# Covering the Edge of a Cupin Domain: Replacements in a Helical Minibinder

The surface in play is a patch of mostly loops and strand edges on the Cupin domain protein. It offers greasy spots, a few polar side chains and a strongly acidic corner. The binder is a 90-residue helical minibinder, and its first two helices make the contacts.

Target, Cupin domain protein: MGTYNTAMQKAFLAGSDSDVHGLISKRTVELDGVAVTQVTFGVGARWSNDLKSYAGTELCELPHVAYVVSGTLAVRMADGAEESFPAGHVMLLPPGHDAWTVGDEPCVFIEFSRGNDYYAH

Starting binder: GLKEEEERFRVMMKGLRKFMKRYRKFKEDAKSGKIKGEEFLELAIRMSAGADAFLEILEYFEKVFAKYDSKLAKEIRKKLEEARRFFDSV

Folding the sequences together gives this model.
């Protein structure tokens, strides 16, 4: 049994430094081992165009649990399944996907992860 | 390459113009009471997030073009400041 941190924590997500890859940008804070990332997919952004070379994999292999704040994200899984996630939706994305912005507005979403070694090599 | 970034910029600018029209309508509808309560809050969050995203994207393109076309980069900076004022207006 582990011990729990009993202190409250907070962080200012919008004030953190952005990590920018083409039309995709990310701002991450970490609270007690939970990473919270605001991701922006610009108009015309696609993971396979903007992040694939940095990630070093054919498809995004990171699972995602995320809430869509604005815009719409489209996702295609390795098996060809596709889905769109407009604002107000929570996404559960298994590993092995590509993703892109739908339409003429950016997609902004907040994702949550624990122990995420995001694109570490 | 640069031609691809120019095309992506053009697409983004078309989207920004459409978004600004929706943003203006949102402000008008909020002022007139056509939208209020929970609907107002949800739309305000979405509009604010979208506005911030467009400003960030304009900043990206300014940096991209600063290396190749300083006149275009300066025009993008001017549009960024205009857009910021528009989103901050009542």
């Amino acid at each position: 049994m582990g011990t729990y941190n009993t202190a409250m924590q907070k962080a200012f997500l919008a004030g953190s430094d952005s990590d920018v890859h083409g039309l995709i940008s990310k701002r991450t804070v970490e609270l007690d081992g939970v990473a919270v990332t605001q991701v922006t997919f610009g108009v015309g952004a696609r993971w396979s165009n903007d992040l694939k070379s940095y990630a070093g994999t054919e498809l995004c292999e990171l699972p995602h649990v995320a809430y869509v704040v604005s815009g719409t994200l489209a996702v295609r899984m390795a098996d060809g399944a596709e889905e769109s996630f407009p604002a107000g939706h929570v996404m559960l994305l298994p590993p092995g996907h590509d993703a892109w912005t739908v339409g003429d507005e950016p997609c902004v979403f907040i994702e949550f992860s624990r122990g995420n070694d995001y694109y570490a090599h | 390459g640069l031609k691809e970034e120019e095309e992506r910029f053009r697409v983004m600018m078309k989207g920004l113009r459409k978004f600004m029209k929706r943003y203006r309508k949102f402000k008008e509808d909020a002022k007139s009471g056509k939208i209020k309560g929970e609907e107002f809050l949800e739309l305000a969050i979405r509009m604010s997030a979208g506005a911030d995203a467009f400003l960030e994207i304009l900043e990206y393109f300014e940096k991209v073009f600063a290396k190749y076309d300083s006149k275009l980069a300066k025009e993008i900076r001017k549009k960024l400041e205009e857009a910021r004022r528009f989103f901050d207006s009542v």

Everything here, structures and binding effects alike, comes from calculation; nothing was measured in a laboratory.

At the start, binder helix 1 sets R8 against target L23 and D50, while K18, F19 and R22 face target D104 and E105. Binder helix 2 lays A53, F54 and I57 near target P106, rests Y60 and F61 on target L23, and points E56 at target S25 and R27. Each step below is compared with the current lead, which at first is this starting binder.

## A to K at position 49

Problem: Would ordering the binder with A to K at position 49 give me a better binder than I have now?

Solution: No, an equivalent binder is predicted, so the starting design remains the current lead. A49, on helix 2, only grazes target V69, S70 and V108. K49 reaches further, hydrogen-bonding to target Q38 and resting on V69 and V108, but F54 loses its contact with target E105. The gain and the loss may offset each other.

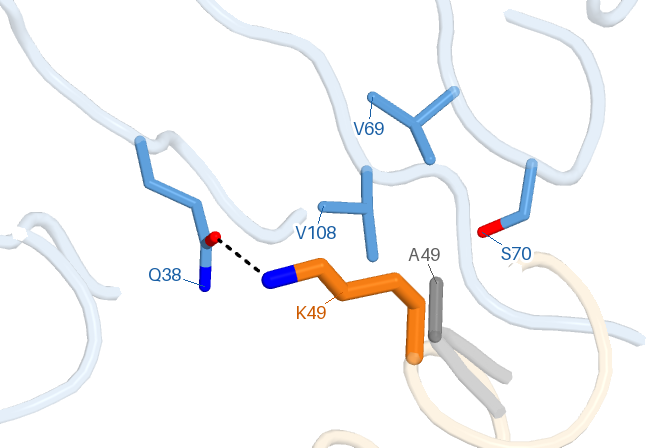
Binder A49 (gray) and its replacement K49 (orange), with target residues Q38, V69, S70 and V108 in blue. Here and below, any dashes link polar atoms that lie close in one sampled model; the description keeps to bonds found in a majority of the models.

## F to H at position 19 and R to H at position 22

Problem: If F to H at position 19 and R to H at position 22 were the only differences from the current lead, would binding remain the same?

Solution: No, it is predicted to decrease, and the current lead is kept. On helix 1, F19 lies against target E105, and R22 forms salt bridges with target D104 and E105. Neither histidine is placed with confidence. Histidine is mostly uncharged at neutral pH, so a weaker pull on the acidic pair is a likely factor, though the two replacements cannot be separated.

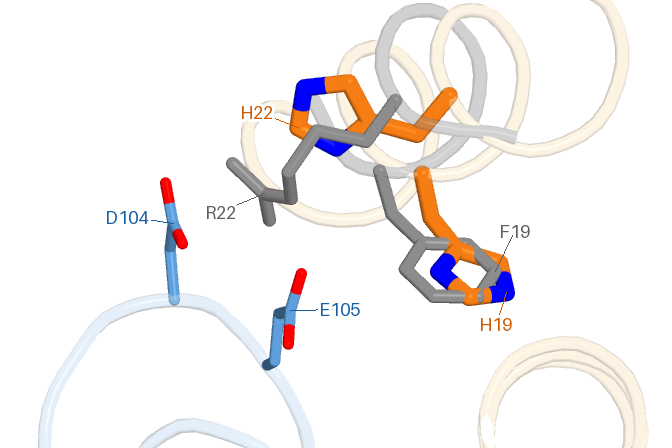
Binder replacements R22H and F19H, with target residues D104 and E105.

## G to Y at position 15 and I to N at position 57

Problem: When comparing with the current lead, could you kindly tell me if the version with G to Y at position 15 and I to N at position 57 has improved binding to the target?

Solution: Yes, predicted binding has improved by a wide margin, and this version becomes the current lead. G15, on helix 1, hardly meets target D104, whereas Y15 covers V43 and D104. On helix 2, I57 sits on target G42 and P106; N57 touches L23 instead. R46 also gains a salt bridge with target E105, while K18 gives up its own with D104. The added side chain at position 15 probably fills space glycine left open, but the pair was tried together and the credit stays shared.

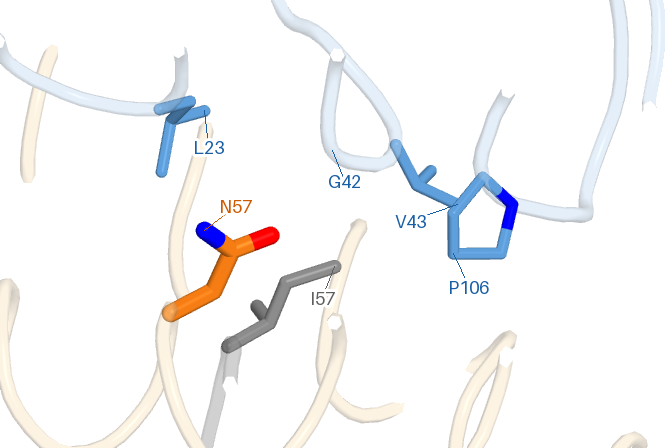
Binder replacement I57N, with target residues L23, G42, V43 and P106.

## A to M at position 53

Problem: Would A to M at position 53 hurt how this binder sticks to the target?

Solution: Yes, it's predicted to hurt badly, so the current lead stands. A53, on helix 2, sits snugly on target P106. The model cannot settle M53 into a trustworthy position. The likeliest reason is size: methionine is much bulkier than alanine, and this spot seems to have little room.

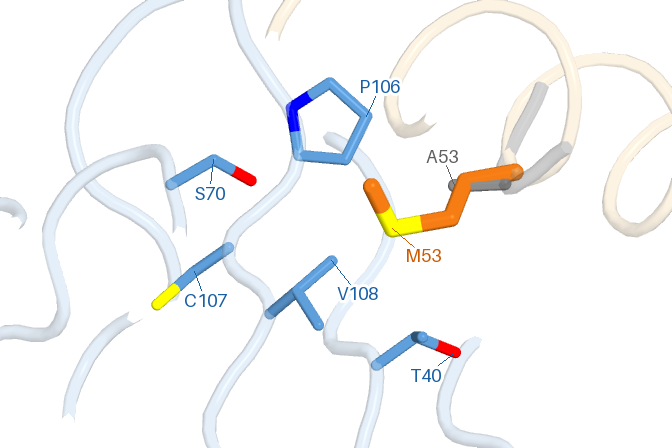
Binder replacement A53M, with target residues T40, S70, P106, C107 and V108.

## E to M at position 56

Problem: If the variant with E to M at position 56 were made, would it lose grip on the target?

Solution: Yes, its grip is predicted to loosen greatly, and the current lead is unchanged. E56, on helix 2, hydrogen-bonds to target S25. M56 only skims S25 and R27. Methionine has no charge and is a poor hydrogen-bonding partner, which probably leaves these polar target residues unsatisfied.

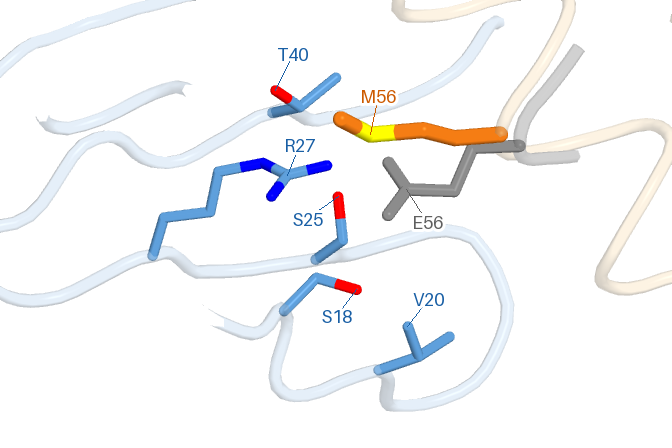
Binder replacement E56M, with target residues S18, V20, S25, R27 and T40.

## R to H at position 22 and R to K at position 46

Problem: Is the pairing of R to H at position 22 with R to K at position 46 likely to strengthen binding?

Solution: No, the prediction is that it probably weakens it, and the current lead holds. R22 bridges target D104 and E105; H22 keeps no stable contact. K46, on helix 2, retains the salt bridge that R46 makes with target E105 and also rests against that residue. K18 regains its bridge to D104, but F19 comes away from E105. Losing the charge at position 22 is the likelier weakness, though the pair leaves this unproven.

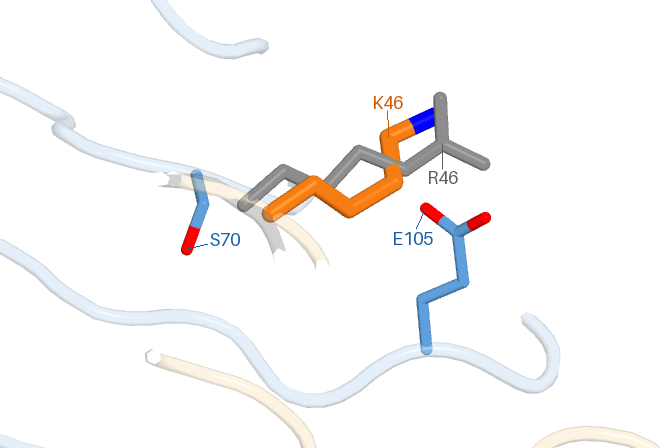
Binder replacement R46K, with target residues S70 and E105.

## N to L at position 57 and Y to Q at position 60

Problem: Would ordering the binder with N to L at position 57 and Y to Q at position 60 give me a better binder than I have now?

Solution: No, a much worse binder is predicted, and the current lead carries on. In the lead, N57 touches target L23, and Y60 lies over G22 and L23. Neither L57 nor Q60 is positioned reliably. Q60 lacks the aromatic ring that covers target L23, which may contribute, but the two effects are not isolated.

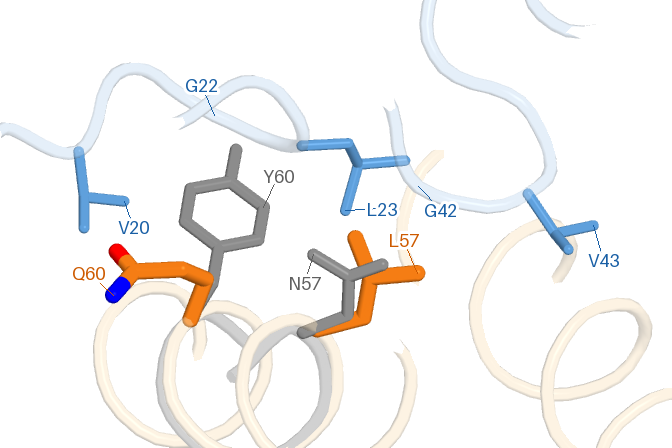
Binder replacements Y60Q and N57L, laid onto the earlier design's pose, with target residues V20, G22, L23, G42 and V43.

## Y to W at position 15 and E to L at position 56

Problem: If Y to W at position 15 and E to L at position 56 were the only differences from the current lead, would binding remain the same?

Solution: No, it is predicted to decrease sharply, so the current lead is retained. W15 covers the same target residues as Y15, V43 and D104. L56, however, loses the hydrogen bond to target S25 and merely brushes S18, S25 and R27. Binder D52 picks up a salt bridge with R27, while F19 leaves E105. An uncharged, greasy side chain among polar target residues is a plausible cause, though the pair hides each share.

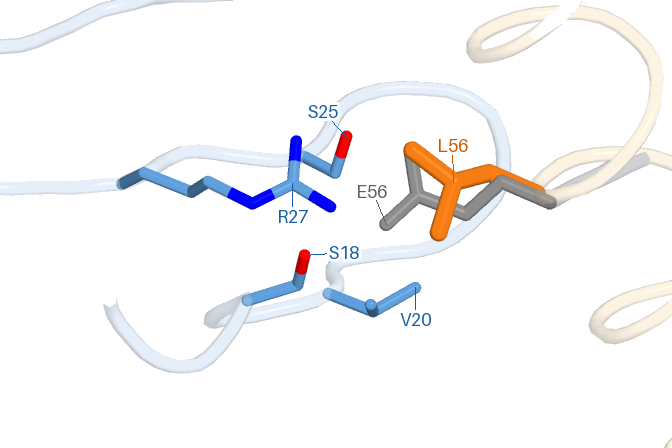
Binder replacement E56L, with target residues S18, V20, S25 and R27.

## A to D at position 49 and Y to T at position 60

Problem: When comparing with the current lead, could you kindly tell me if the version with A to D at position 49 and Y to T at position 60 has improved binding to the target?

Solution: No, predicted binding is on a par, and the current lead does not change. D49 hydrogen-bonds to target S70 and rests on S70 and V108, where A49 makes only light contact. T60 keeps G22 but gives up L23, which the larger Y60 also covers. A gain at one position may be masking a loss at the other.

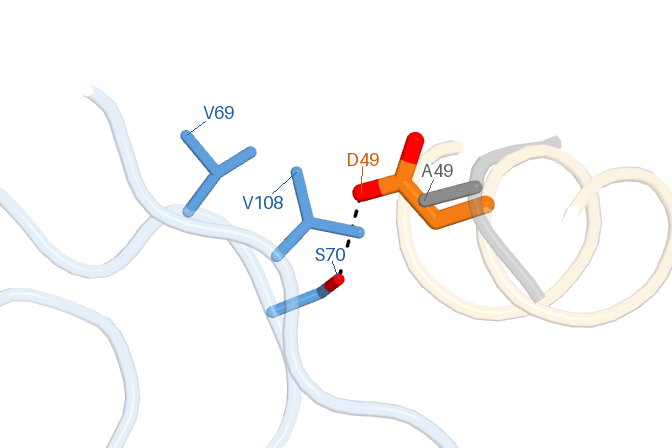
Binder replacement A49D, with target residues V69, S70 and V108.

## F to H at position 54

Problem: Would F to H at position 54 hurt how this binder sticks to the target?

Solution: Yes, it's predicted to hurt severely, and the current lead survives. F54, on helix 2, presses against target V43 and P106. H54 has no dependable placement. Histidine is also aromatic but more polar, so it is probably less at ease against this greasy pair.

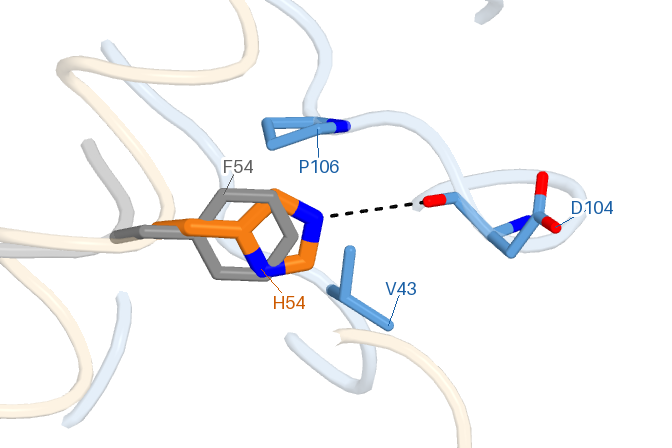
Binder replacement F54H, with target residues V43, D104 and P106.

## A to Y at position 49

Problem: If the variant with A to Y at position 49 were made, would it lose grip on the target?

Solution: No, its grip is predicted to tighten, and this version becomes the current lead. A49 only grazes target S70 and V108. Y49 lies firmly against V69 and V108. Its broad aromatic ring probably covers these two valines better than alanine's small methyl group can.

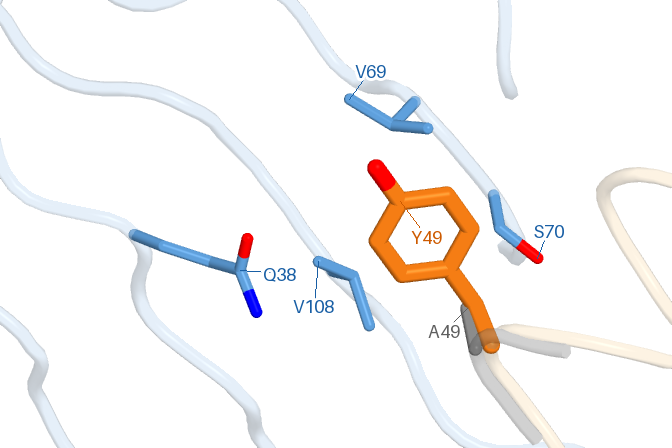
Binder replacement A49Y, with target residues Q38, V69, S70 and V108.

## I to F at position 45

Problem: Is I to F at position 45 likely to strengthen binding?

Solution: No, the prediction is that it probably weakens it, and the Y49 version remains the current lead. I45, on helix 2, makes slight contact with target V69 and S70; F45 holds no lasting contact there. F19 also parts from target E105. The bulkier ring may fit poorly at this edge.

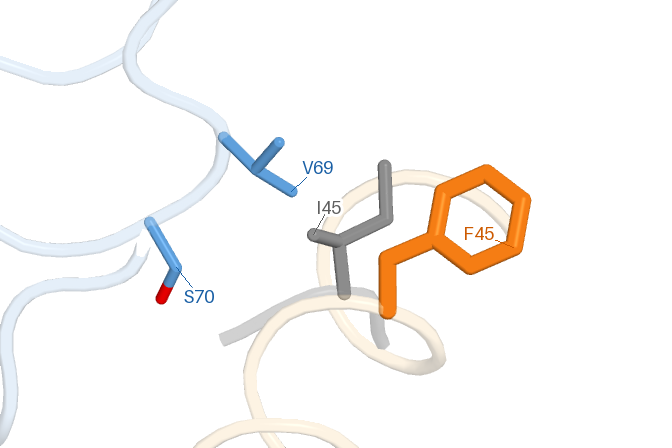
Binder replacement I45F, with target residues V69 and S70.

## F to L at position 54

Problem: Would ordering the binder with F to L at position 54 give me a better binder than I have now?

Solution: No, a worse binder is predicted, and the current lead stays put. L54 still rests on target P106 but no longer reaches V43, which F54 covers. Nearby, E56 gains a salt bridge with R27 and N57 hydrogen-bonds to the backbone of V43, while E56 loses S18 and F19 loses E105. Leucine is greasy but smaller and without a ring, so reduced coverage is the probable cost.

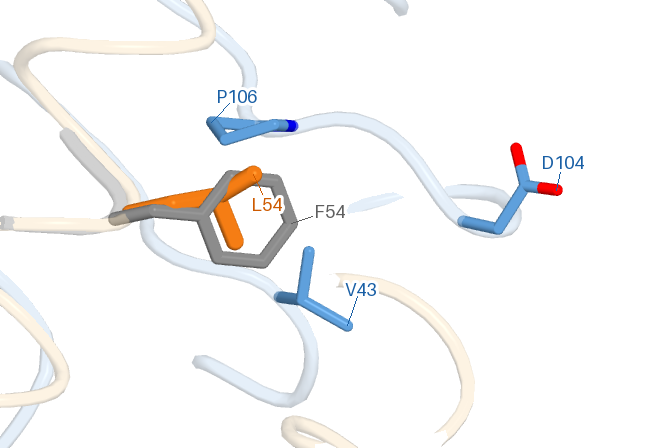
Binder replacement F54L, with target residues V43, D104 and P106.

## Y to A at position 15

Problem: If Y to A at position 15 were the only difference from the current lead, would binding remain the same?

Solution: No, it is predicted to increase, and the A15 version becomes the current lead. Y15 and A15 are both listed against target V43 and D104, so the contacts do not explain the gain. What they do show is that a small side chain can hold this spot.

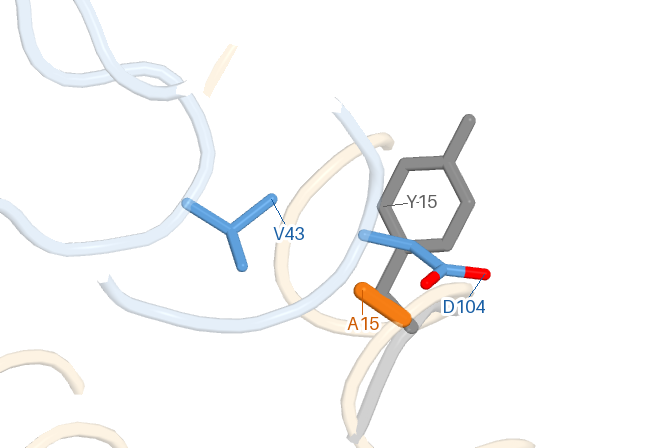
Binder replacement Y15A, with target residues V43 and D104.

## A to G at position 15

Problem: When comparing with the current lead, could you kindly tell me if the version with A to G at position 15 has improved binding to the target?

Solution: No, predicted binding has declined, and A15 is kept in the current lead. A15 touches target V43 and D104; G15 scarcely meets D104. K18 gains contact and a salt bridge with D104, and E56 bridges R27, but R22 loses its bridge to D104. Glycine has no side chain to cover V43 and also tends to loosen helices, so either could contribute.

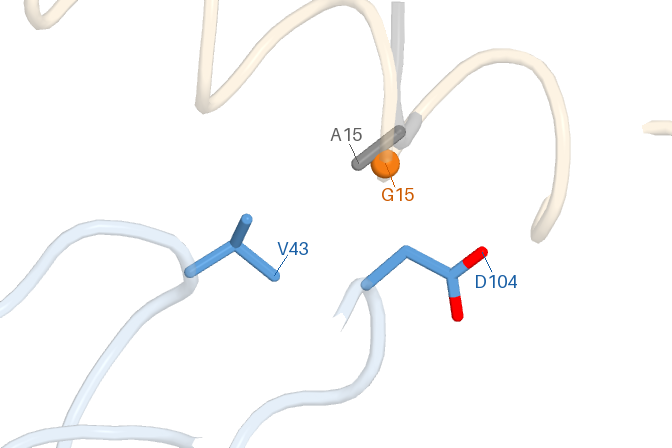
Binder replacement A15G, with target residues V43 and D104.

## E to R at position 56

Problem: Would E to R at position 56 hurt how this binder sticks to the target?

Solution: Yes, it's predicted to hurt, and the current lead is untouched. E56 hydrogen-bonds to target S18 and S25. R56 loses both and brings a positive charge close to target R27, where repulsion is likely. New salt bridges from K18 to D104 and from D52 to R27 do not make up the difference.

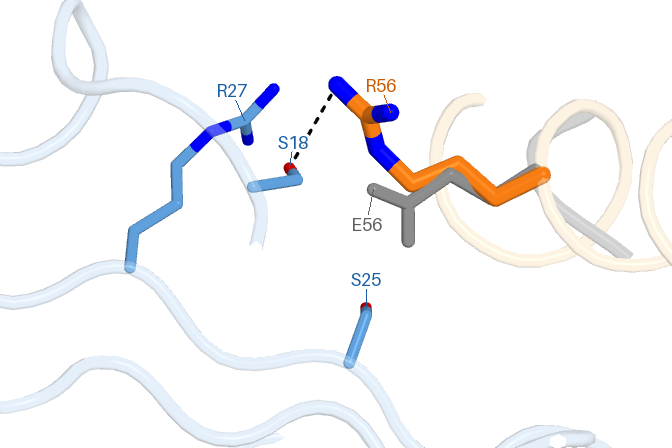
Binder replacement E56R, with target residues S18, S25 and R27.

## R to V at position 46 and A to L at position 53

Problem: If the variant with R to V at position 46 and A to L at position 53 were made, would it lose grip on the target?

Solution: Yes, its grip is predicted to loosen greatly, and the A15 version is still the current lead. V46 touches target S70 but cannot form the salt bridge R46 has with E105. L53 covers T40 as well as P106. R22 lets go of D104 and E105, E56 loses S18, and K18 gains D104. Lost charge pairing is a reasonable suspect, though the pair does not reveal which replacement matters more.

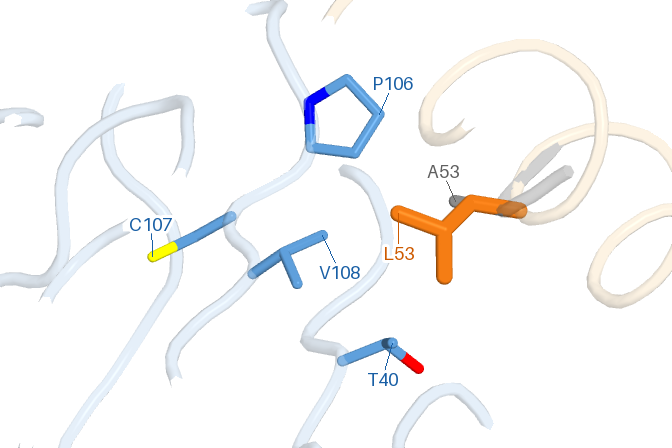
Binder replacement A53L, with target residues T40, P106, C107 and V108.

## The binder that stands at the end

The overall best is the A15 version, which differs from the start by G to A at position 15, A to Y at position 49 and I to N at position 57. It is predicted to bind far better than the starting binder.

Best binder: GLKEEEERFRVMMKALRKFMKRYRKFKEDAKSGKIKGEEFLELAIRMSYGADAFLENLEYFEKVFAKYDSKLAKEIRKKLEEARRFFDSV

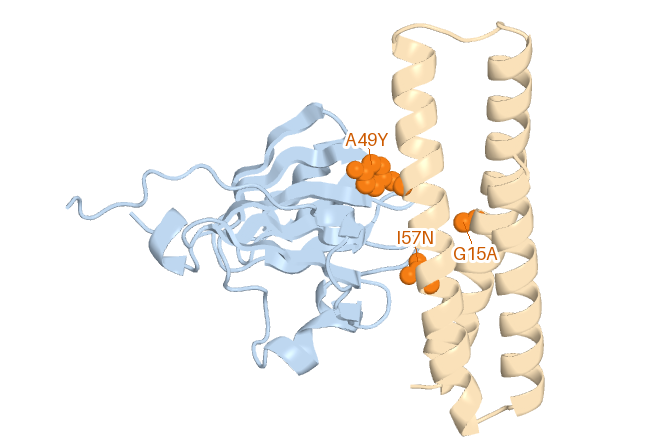
The whole complex, target in pale blue and binder in pale orange, with the side chains that differ from the start as orange spheres.

## What this target wants from a binder

Problem: Which positions carry the interface, and what should each one hold?

Solution: The predictions favor positive charge facing the acidic corner. R22 and R46 pair with target E105, and R22 also reaches D104; histidine at 22 appears only in weaker pairs, while lysine at 46 keeps its bridge. Position 56 favors glutamate beside target S18, S25 and R27: methionine and arginine each fare worse alone, and leucine does in a pair.

Position 54 favors phenylalanine over target V43 and P106, since both histidine and leucine lose ground. Position 49 favors tyrosine against V69 and V108, while lysine brings no gain. Position 53 favors a small alanine on P106; methionine is strongly disfavored, and leucine fails in a pair. Position 15 favors alanine over both tyrosine and glycine.

Some advice stays tentative. N57 and Y60 both touch target L23 in the best binder, but position 57 was only ever changed alongside another, and threonine at 60 was tolerated in a pair. Above all, the predictions advise against stripping charge from the acidic corner, putting greasy or positive side chains at 56, or crowding position 53.